Antibody Fv designs against a bacterial carrier domain-containing protein

The target was a carrier domain-containing protein from bacteria, with this sequence: MTDEDIRSVLRDELGRIAPEIDFDRLDPSVDLREQADLDSMDVLNLLTALHQRLGVDIPESKAAALATVDAVVAYISSRRSGL

The starting design, numbered sequentially along each chain, was: VH: QVQLPESGPRLVKPSETLSLTCSVSGESISIEGNRWTWIRQHPGKGLEWIGNIRYSGRTLYSPSLKTRLTISIDTSKNQFYLRLNSATAADTAVYYCARMVARALSPSTFWMVTSVWGQGTTVTVSS VL: DIVMTQSPLSLPVTPGEPASISCRSSQSLLDLLGNSFLDWYLQKPGQSPQLLIYLASNRASGVPDRFSGSGSGTYFTLKISRVEAEDVGVYYCMQRMRSPYTFGQGTKVEIK

In silico complex, binder last:
């Protein structure tokens, strides 16, 4: 699974929460919650969906640090590359 | 304390637009975190979530209705609205508006969930 | 879409006896924090639905303690320890994990 495959899943799941957001116009280094106006339930739902679809464990202690598109992709990529 | 009466025409002709208003009292509609929601219940059937709107204007729609559905909000009137275009007999139902909240009170362990519903209004789509 | 399946669909009860309703989801409702996004509603005759249980096991404000919810992930149970006449109506489970939010078919509880 490539970084672009991970971004594709993130695009799809963000579209279920915030369908008006154009994912390709988001700055991947800027806080996603602020850019997309996500509340705490939105973030929890997004990260839960990523866990379910990509099979990557996201500990509660890591959830707060996954604030940007880049951070999410890097974390998931690092966890899957250990295969 | 919070009340959500639904109003609008009870009889709608096929192909016309079904339009309903939810009037919010006892609370400002402009509060962040609330999901202003439409649900319907067909005769002899269960409950169907239609969609919701947030104060910011963000909407979520049921995929089965999305192409015909508009939910909107007017903060100056403390109201939100349902418009369902091209009505058919299959749209005959009791329509409810609801305020749904799920808000974390702690980062890790405790959620406050509330749900307040209107009394419902029956809309019949018939020639 | 997450499909919610209730059992039984009809539940005749005798006042004073326990009752149990089950709900199964086609996908896990468990979030990263261990919450299950499953709520229970009661719709009494002629009334709007009212929230009974949220997040699988938490009683809503004003709900008597004879109502309890349990379960996690994909299988959930609502129990009434001692049914009263005022408990008649249709019980629904609802998932709020993933849009479109979906309800079970309902369980009609009535006095036999």
């Amino acid at each position: 699974m490539t970084d672009e495959d991970i971004r594709s899943v993130l695009r799809d799941e963000l579209g279920r929460i915030a369908p008006e957001i154009d994912f390709d116009r988001l700055d991947p280094s800027v806080d996603l919650r602020e850019q997309a106006d996500l509340d705490s339930m939105d973030v929890l739902n997004l990260l839960t969906a990523l866990h379910q679809r990509l099979g990557v464990d996201i500990p509660e202690s890591k959830a707060a640090a996954l604030a940007t598109v880049d951070a999410v992709v890097a974390y998931i990529s690092s966890r899957r590359s250990g295969l | 304390q919070v009340q959500l009466p639904e109003s609008g025409p009870r009889l709608v002709k096929p192909s016309e637009t079904l339009s309903l208003t939810c009037s919010v009292s006892g609370e400002s509609i402009s509060i962040e975190g609330n999901r202003w929601t439409w649900i319907r219940q067909h005769p002899g059937k269960g409950l169907e979530w239609i969609g919701n709107i947030r104060y910011s204007g963000r909407t979520l729609y049921s995929p089965s209705l999305k192409t015909r559905l508009t939910i909107s909000i007017d903060t100056s009137k403390n109201q939100f609205y349902l418009r369902l275009n091209s009505a058919t007999a299959a749209d005959t139902a009791v329509y409810y508006c609801a305020r749904m909240v799920a808000r974390a009170l702690s980062p890790s362990t405790f959620w406050m969930v509330t749900s307040v519903w209107g009394q419902g209004t029956t809309v019949t789509v018939s020639s | 879409d997450i499909v919610m399946t209730q059992s039984p669909l009809s539940l005749p009860v005798t006042p004073g006896e326990p009752a149990s309703i089950s709900c199964r989801s086609s996908q896990s409702l468990l979030d990263l924090l261990g919450n299950s996004f499953l709520d229970w509603y009661l719709q009494k005759p002629g009334q709007s639905p009212q929230l009974l249980i949220y997040l699988a096991s938490n009683r809503a404000s004003g709900v008597p303690d004879r109502f309890s919810g349990s379960g996690s992930g994909t299988y959930f149970t609502l129990k009434i320890s001692r049914v009263e006449a005022e408990d008649v109506g249709v019980y629904y489970c609802m998932q709020r994990m993933r849009s479109p939010y979906t309800f079970g078919q309902g369980t009609k509880v009535e006095i036999k």

All structures and binding outcomes here were predicted by a model, and none was measured.

The first mutant combined heavy p.Leu60Phe and light p.Leu32Pro. Heavy Leu60 had rested against target Pro19, while light Leu32 had contacted target Leu47, Thr48, His51 and Ile58 and hydrogen-bonded to Thr48 through its backbone. The predicted effect on binding was strongly unfavorable. No reliable complex emerged. Proline lacks a backbone NH and phenylalanine needs more room, so either edit could have been responsible.

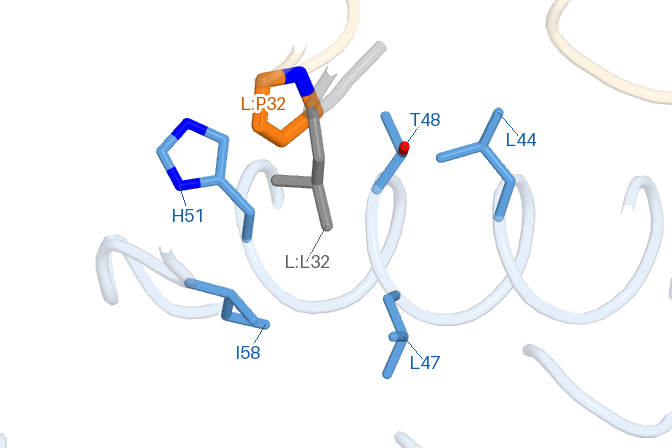
Light p.Leu32Pro, overlaid on the earlier pose near target Leu47, Thr48, His51 and Ile58, with the old side chain gray, the new one orange and target residues blue. In every panel, a dashed line is a polar contact in that particular model; the description keeps to bonds found in a majority of the models.

Heavy p.Arg58Gly removed a CDR-H2 side chain that had lain against target Ala18 and Glu20, formed a salt bridge with Glu20 and hydrogen-bonded to the backbone of Ala36 and Asp37. The model indicated a much weaker interface. It could not place this mutant with confidence, probably because glycine left nothing to tie those acidic stretches to the antibody.

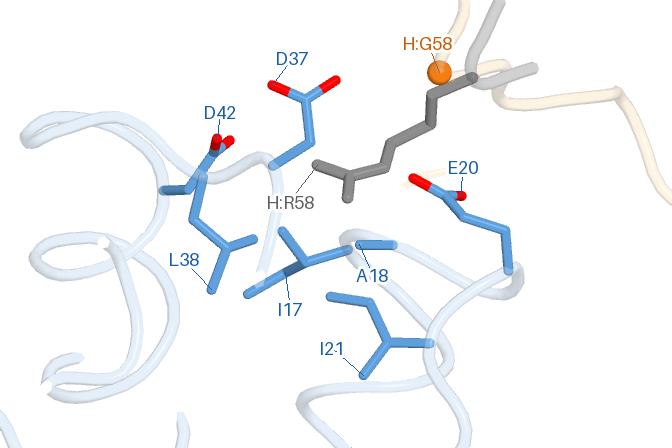
Heavy p.Arg58Gly near target Ala18, Glu20, Asp37 and Asp42.

Heavy p.Leu60Tyr changed only the leucine against target Pro19. Predicted binding deteriorated sharply versus the current lead, still the starting design. The pose was uncertain, but the result suggested that this site accommodated a compact aliphatic group better than a long, rigid ring.

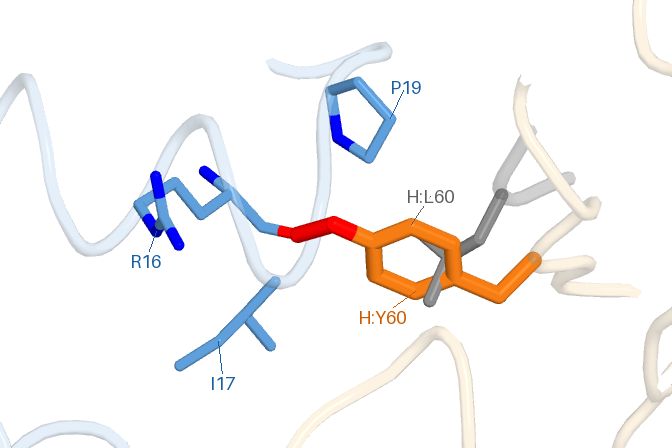
Heavy p.Leu60Tyr near target Arg16, Ile17 and Pro19.

Heavy p.Pro107Leu and p.Met112Pro came together in CDR-H3, where Pro107 had only grazed target Glu60 and Met112 had made no lasting contact. This mutant was expected to bind more readily and became the current lead. Leu107 reached target Leu44, Pro112 stayed clear of the target, and heavy Trp111 lost its contact with target Met41. Added hydrophobic packing was a plausible reason, although moving a proline could also have reshaped the loop.

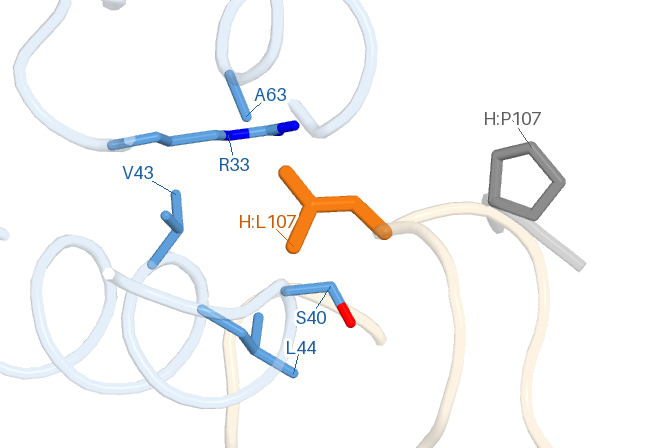
Heavy p.Pro107Leu near target Ser40, Val43, Leu44 and Ala63.

Heavy p.Leu60Tyr returned alongside heavy p.Leu105Ala. Leu60 had touched target Pro19, and Leu105 had no stable partner. Modelled binding after these edits was greatly reduced. Tyr60 hydrogen-bonded to target Asp42 instead of packing on Pro19, and Ala105 remained unengaged. Heavy Ser56 and Arg58 gained contacts with target Asp37, while light Ser28 lost a bond to target Gln52. Given its earlier result alone, the tyrosine was the likelier cause.

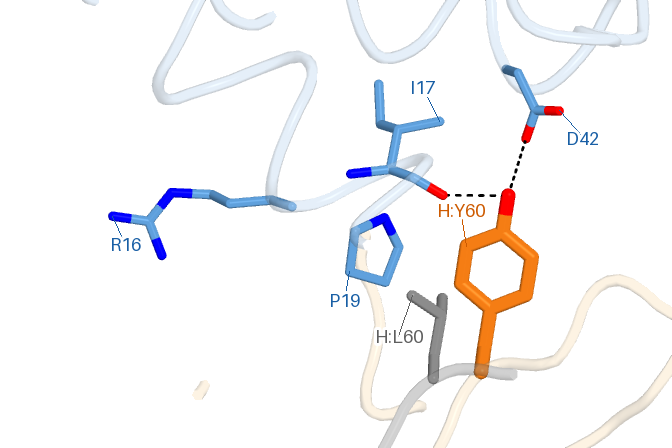
Heavy p.Leu60Tyr near target Ile17, Pro19 and Asp42.

Light p.Leu32Ile was paired with light p.Met97Leu. Leu32 had occupied the patch formed by target Leu47, Thr48, His51 and Ile58, and Met97 had touched Thr48. The computed effect on binding was favorable, and both edits entered the current lead. Ile32 kept every earlier contact, including the backbone hydrogen bond, and added target Leu44, while Leu97 still met Thr48. Isoleucine's branching may have fitted the patch better, but neither edit was tested alone.

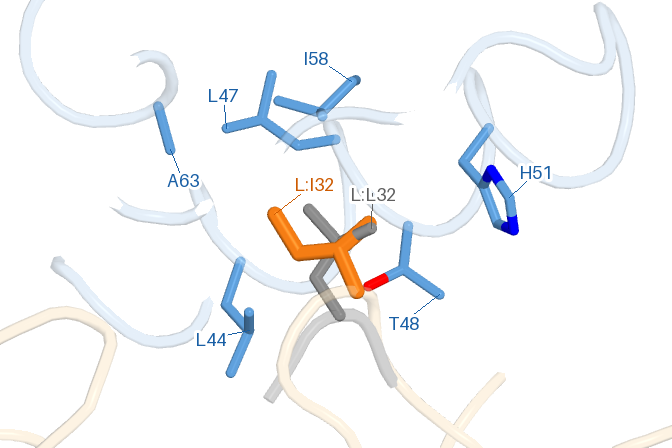
Light p.Leu32Ile near target Leu44, Leu47, Thr48, His51 and Ile58.

Heavy p.Phe110Ile and p.Trp111Ile replaced two CDR-H3 aromatics. In the current lead, Phe110 had covered target Met41 and Leu44, while Trp111 had no persistent contact. The model left the interface about as strong as before, and the lead stood. Neither isoleucine engaged the target, but heavy Arg103 settled against target Met41 and the light Ser99 backbone bonded to target Arg16, perhaps offsetting the loss.

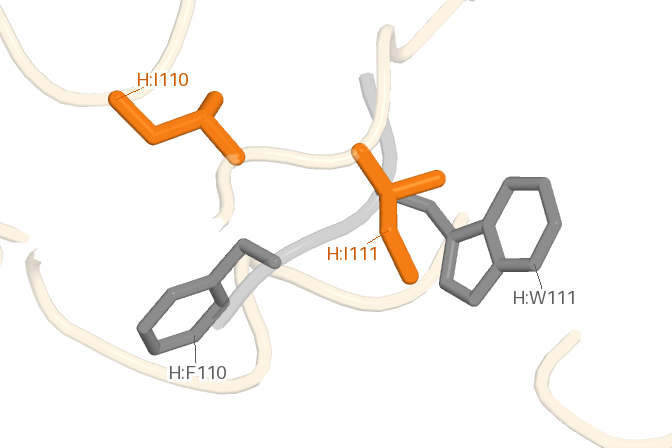
Heavy p.Phe110Ile and p.Trp111Ile, with the old binder overlaid on the new pose and no target residue close enough to draw.

Light p.Arg98Phe replaced a CDR-L3 arginine that had formed a salt bridge with target Glu13 while lying against the like-charged target Arg16. Predicted binding held steady versus the current lead, which was retained. The ring instead met target Thr48, Ala49 and Gln52. Fresh packing and relief from repulsion apparently balanced the lost salt bridge.

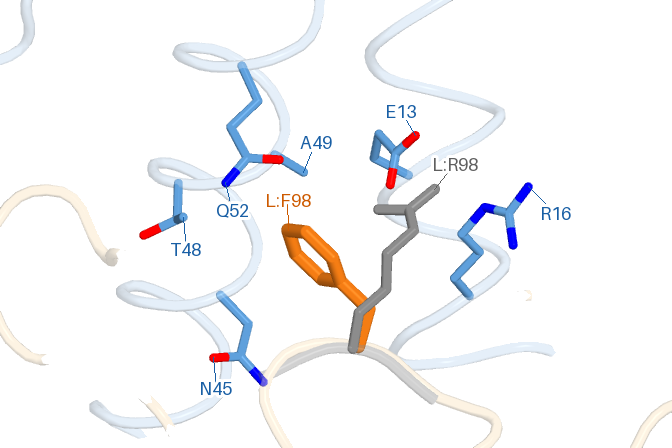
Light p.Arg98Phe near target Glu13, Arg16, Thr48, Ala49 and Gln52.

Heavy p.Arg54Asn came with heavy p.Leu60Phe. Arg54 had formed salt bridges with target Asp39 and Asp42, and Leu60 had contacted target Ile17 and Pro19. This mutant was expected to bind far less readily. The model found no dependable arrangement. Short, neutral asparagine could not supply salt bridges, but an aromatic at heavy 60 was already suspect, so the blame could not be divided.

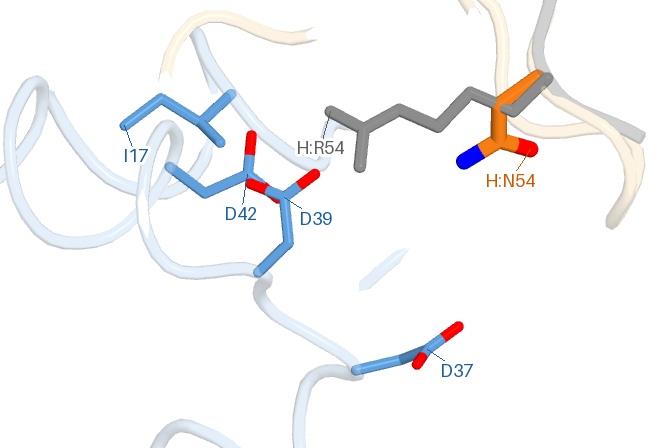
Heavy p.Arg54Asn, overlaid on the earlier pose near target Asp37, Asp39 and Asp42.

Light p.Leu33Ile and p.Arg98Gly altered the leucine spanning target Leu44 and Glu60 and the arginine beside target Glu13 and Arg16. Modelled binding after the pair was reduced. Ile33 kept only Glu60, Gly98 had no stable contact, and light Leu97 came off target Thr48. Isoleucine may have lacked the reach for Leu44, while glycine, unlike phenylalanine, offered nothing in exchange for the arginine.

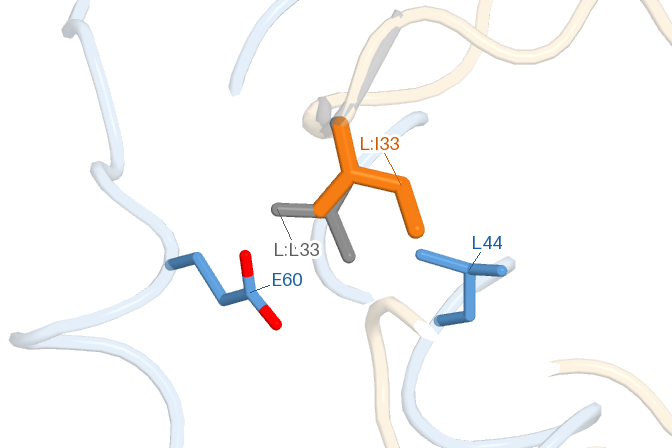
Light p.Leu33Ile near target Leu44 and Glu60.

Light p.Ile32Asn accompanied light p.Arg96Tyr. Ile32 had nestled among target Leu44, Leu47, Thr48, His51 and Ile58, whereas Arg96 had merely brushed target Met41. The predicted effect on binding was unfavorable. Asn32 hydrogen-bonded to target His51, Asp57 and the Leu47 backbone but gave up packing on Leu44, Leu47 and Ile58. Light Asp31 and Leu33 also lost contacts, and Tyr96 stayed marginal. The polar bonds probably failed to repay the lost hydrophobic burial, though the edits were not separated.

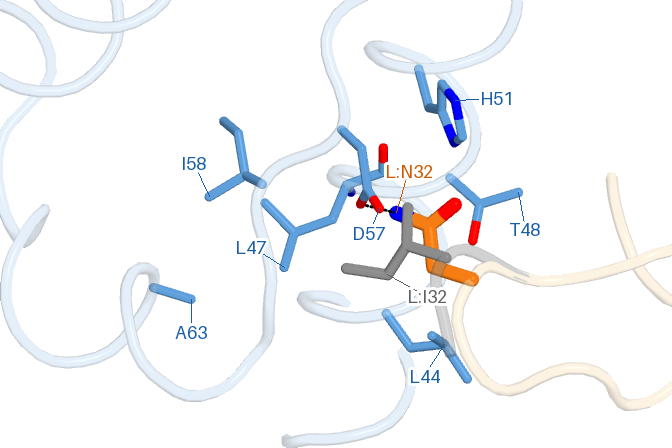
Light p.Ile32Asn near target Leu47, Thr48, His51, Asp57 and Ile58.

Heavy p.Arg58Phe was combined with light p.Leu33Asn. Arg58 had by then paired with both target Glu20 and Asp42, besides its packing and backbone bonds, and Leu33 had touched target Leu44 and Glu60. The model indicated a greatly weakened interface. No trustworthy pose resulted. Together with the glycine mutant, this suggested that heavy 58 needed charge and hydrogen-bond donors as well as bulk, although the polar Asn33 may have contributed.

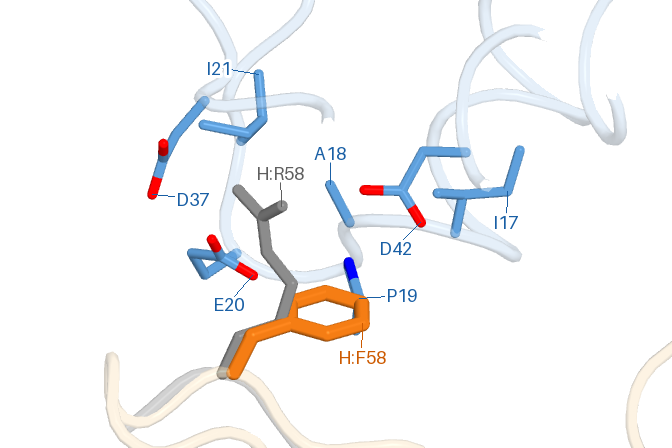
Heavy p.Arg58Phe, overlaid on the earlier pose near target Ala18, Glu20, Asp37 and Asp42.

Heavy p.Arg54Lys and p.Tyr55His changed the arginine bridging target Asp39 and Asp42 and a neighbor with no consistent target contact. Predicted binding fell far below that of the current lead. Yet Lys54 kept both salt bridges and added a bond to the target Asp37 backbone, heavy Ser56, Arg58 and Thr59 gained polar contacts, and His55 stayed unengaged. The contacts did not explain the result. Arginine's flat charged group or the tyrosine's support of the loop might have mattered.

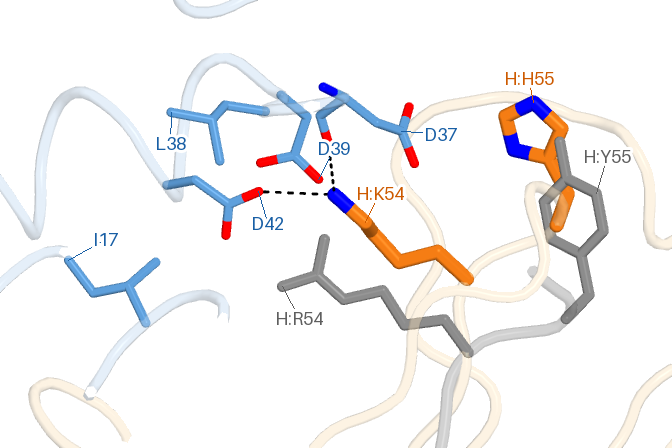
Heavy p.Arg54Lys and p.Tyr55His near target Asp37, Asp39 and Asp42.

Heavy p.Arg103Ala was paired with light p.Arg98Tyr. Arg103 had skimmed target Met41, and Arg98 had sat by target Glu13 and Arg16. The mutant was expected to bind about as before and was not carried forward. Ala103 remained peripheral, while Tyr98 packed against and hydrogen-bonded to target Ala49 and Gln52. As with phenylalanine, the ring seemed to trade one set of contacts for another of similar worth.

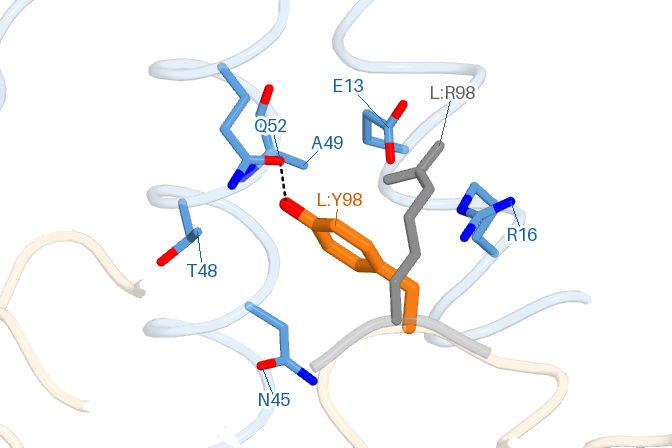
Light p.Arg98Tyr near target Glu13, Arg16, Ala49 and Gln52.

Heavy p.Ser108Gln lengthened a CDR-H3 residue that had hydrogen-bonded to target Glu60. Modelled binding after the edit was essentially unchanged, and the lead kept its serine. Gln108 found no lasting partner, suggesting that the bond had contributed little, perhaps because water competed for it.

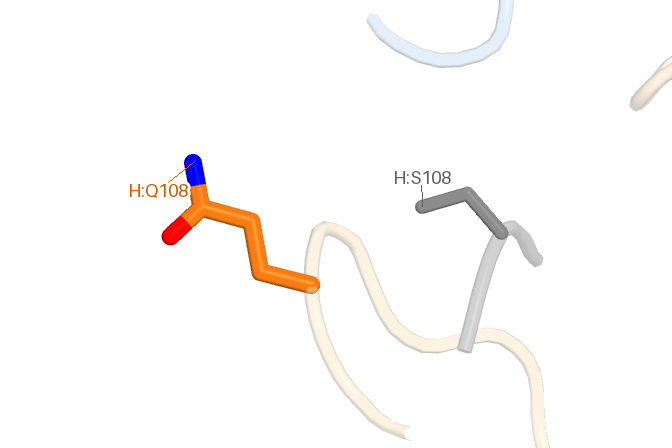
Heavy p.Ser108Gln, with the old binder overlaid on the new pose and no target residue close enough to draw.

Heavy p.Ala104Ile came with light p.Ser28Thr. Ala104 had touched target Met41, and Ser28 had only just reached target Gln52. The computed effect on binding was neutral, so neither was kept. Ile104 retained Met41 and added packing and a backbone hydrogen bond with target Ser40, while Thr28 stayed at the fringe. There was apparently room for bulk at heavy 104, but little reward for it.

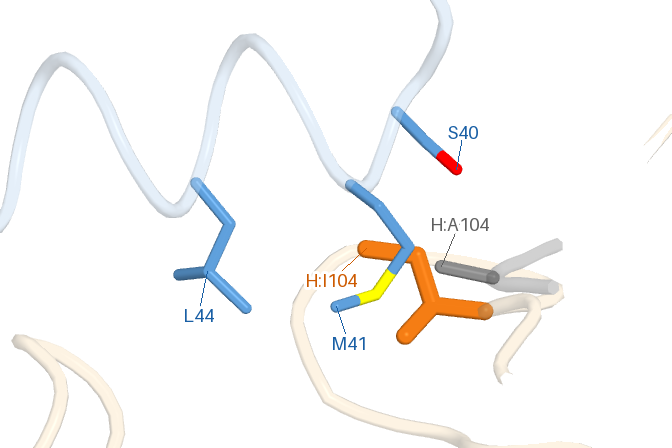
Heavy p.Ala104Ile near target Ser40, Met41 and Leu44.

Heavy p.Ser106Arg and light p.Asp31Asn changed a serine without a stable partner and an aspartate lying against target Leu44 and Thr48. The model indicated a weaker interface. Arg106 formed a salt bridge with target Glu60 and Asn31 kept the aspartate's contacts, but light Phe37 lost target Leu44 and light Leu97 lost Thr48. The new charge pair may not have covered that lost packing, and either edit could have caused the shift.

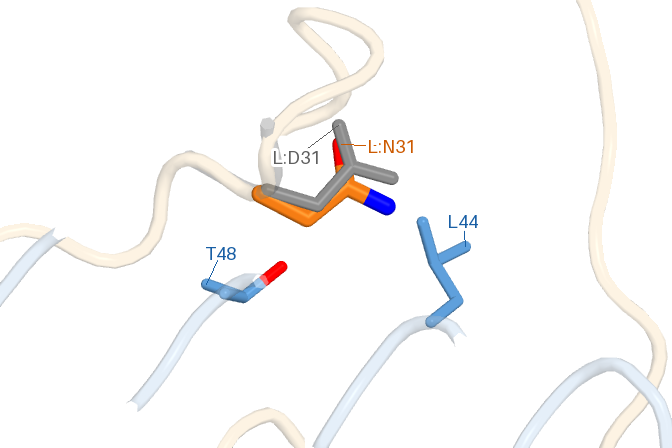
Light p.Asp31Asn near target Leu44 and Thr48.

Light p.Leu33Tyr enlarged the CDR-L1 residue between target Leu44 and Glu60. Predicted binding improved over the current lead, and the edit was kept. Tyr33 held both contacts, extended to target Pro59 and hydrogen-bonded to the Ile58 backbone. Heavy Ser106 and Leu107 gained bonds to Glu60, although light Ile32 released Leu44 and light Leu97 released Thr48. The ring probably suited this site because it preserved hydrophobic cover while bringing a hydroxyl to the target's main chain.

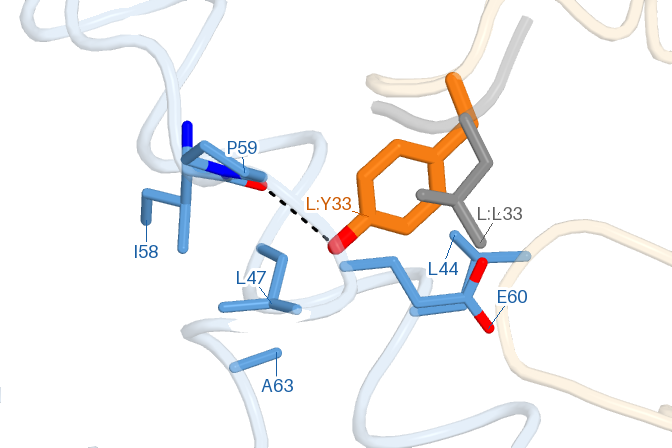
Light p.Leu33Tyr near target Leu44, Ile58, Pro59 and Glu60.

That mutant was the best overall, with a confidently modelled interface and far better predicted binding than the start. It carried heavy p.Pro107Leu and p.Met112Pro and light p.Leu32Ile, p.Leu33Tyr and p.Met97Leu.

Its sequence was: VH: QVQLPESGPRLVKPSETLSLTCSVSGESISIEGNRWTWIRQHPGKGLEWIGNIRYSGRTLYSPSLKTRLTISIDTSKNQFYLRLNSATAADTAVYYCARMVARALSLSTFWPVTSVWGQGTTVTVSS VL: DIVMTQSPLSLPVTPGEPASISCRSSQSLLDIYGNSFLDWYLQKPGQSPQLLIYLASNRASGVPDRFSGSGSGTYFTLKISRVEAEDVGVYYCMQRLRSPYTFGQGTKVEIK

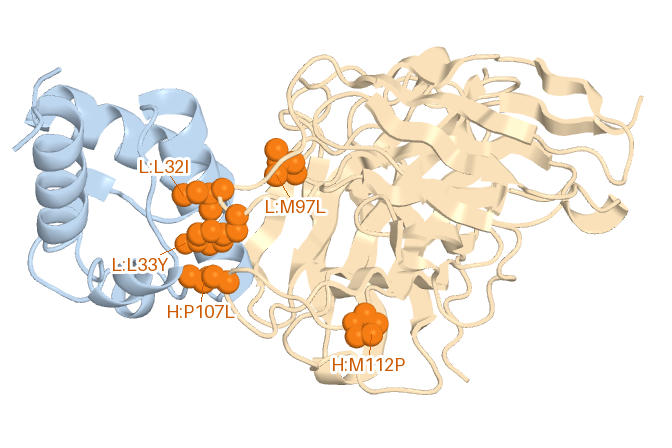
The whole final complex, with the target pale blue, the binder pale orange and side chains that differ from the start shown as orange spheres.

The predictions favored a basic heavy-chain surface against target Glu20, Asp39 and Asp42, supplied by Arg35, Arg54 and Arg58, with a compact heavy Leu60 against target Pro19. Every mutant that altered heavy 54, 58 or 60 fared far worse, although heavy 54 was never changed alone and heavy 35 was untested.

Gains came around the hydrophobic face that included target Leu44, Leu47 and Ile58. There the predictions favored a branched aliphatic residue at light 32, leucine at heavy 107 and tyrosine at light 33, the only gain isolated to one edit. Light 98 accepted arginine or an aromatic, and heavy 103, 104, 108, 110 and 111 tolerated the changes tried.

The predictions argued against removing the CDR-H2 arginines, placing aromatics at heavy 60, or putting proline or asparagine at light 32, though those light-chain edits were seen only in pairs. Extra hydrogen bonds and salt bridges did not reliably help, particularly when hydrophobic packing was lost alongside them.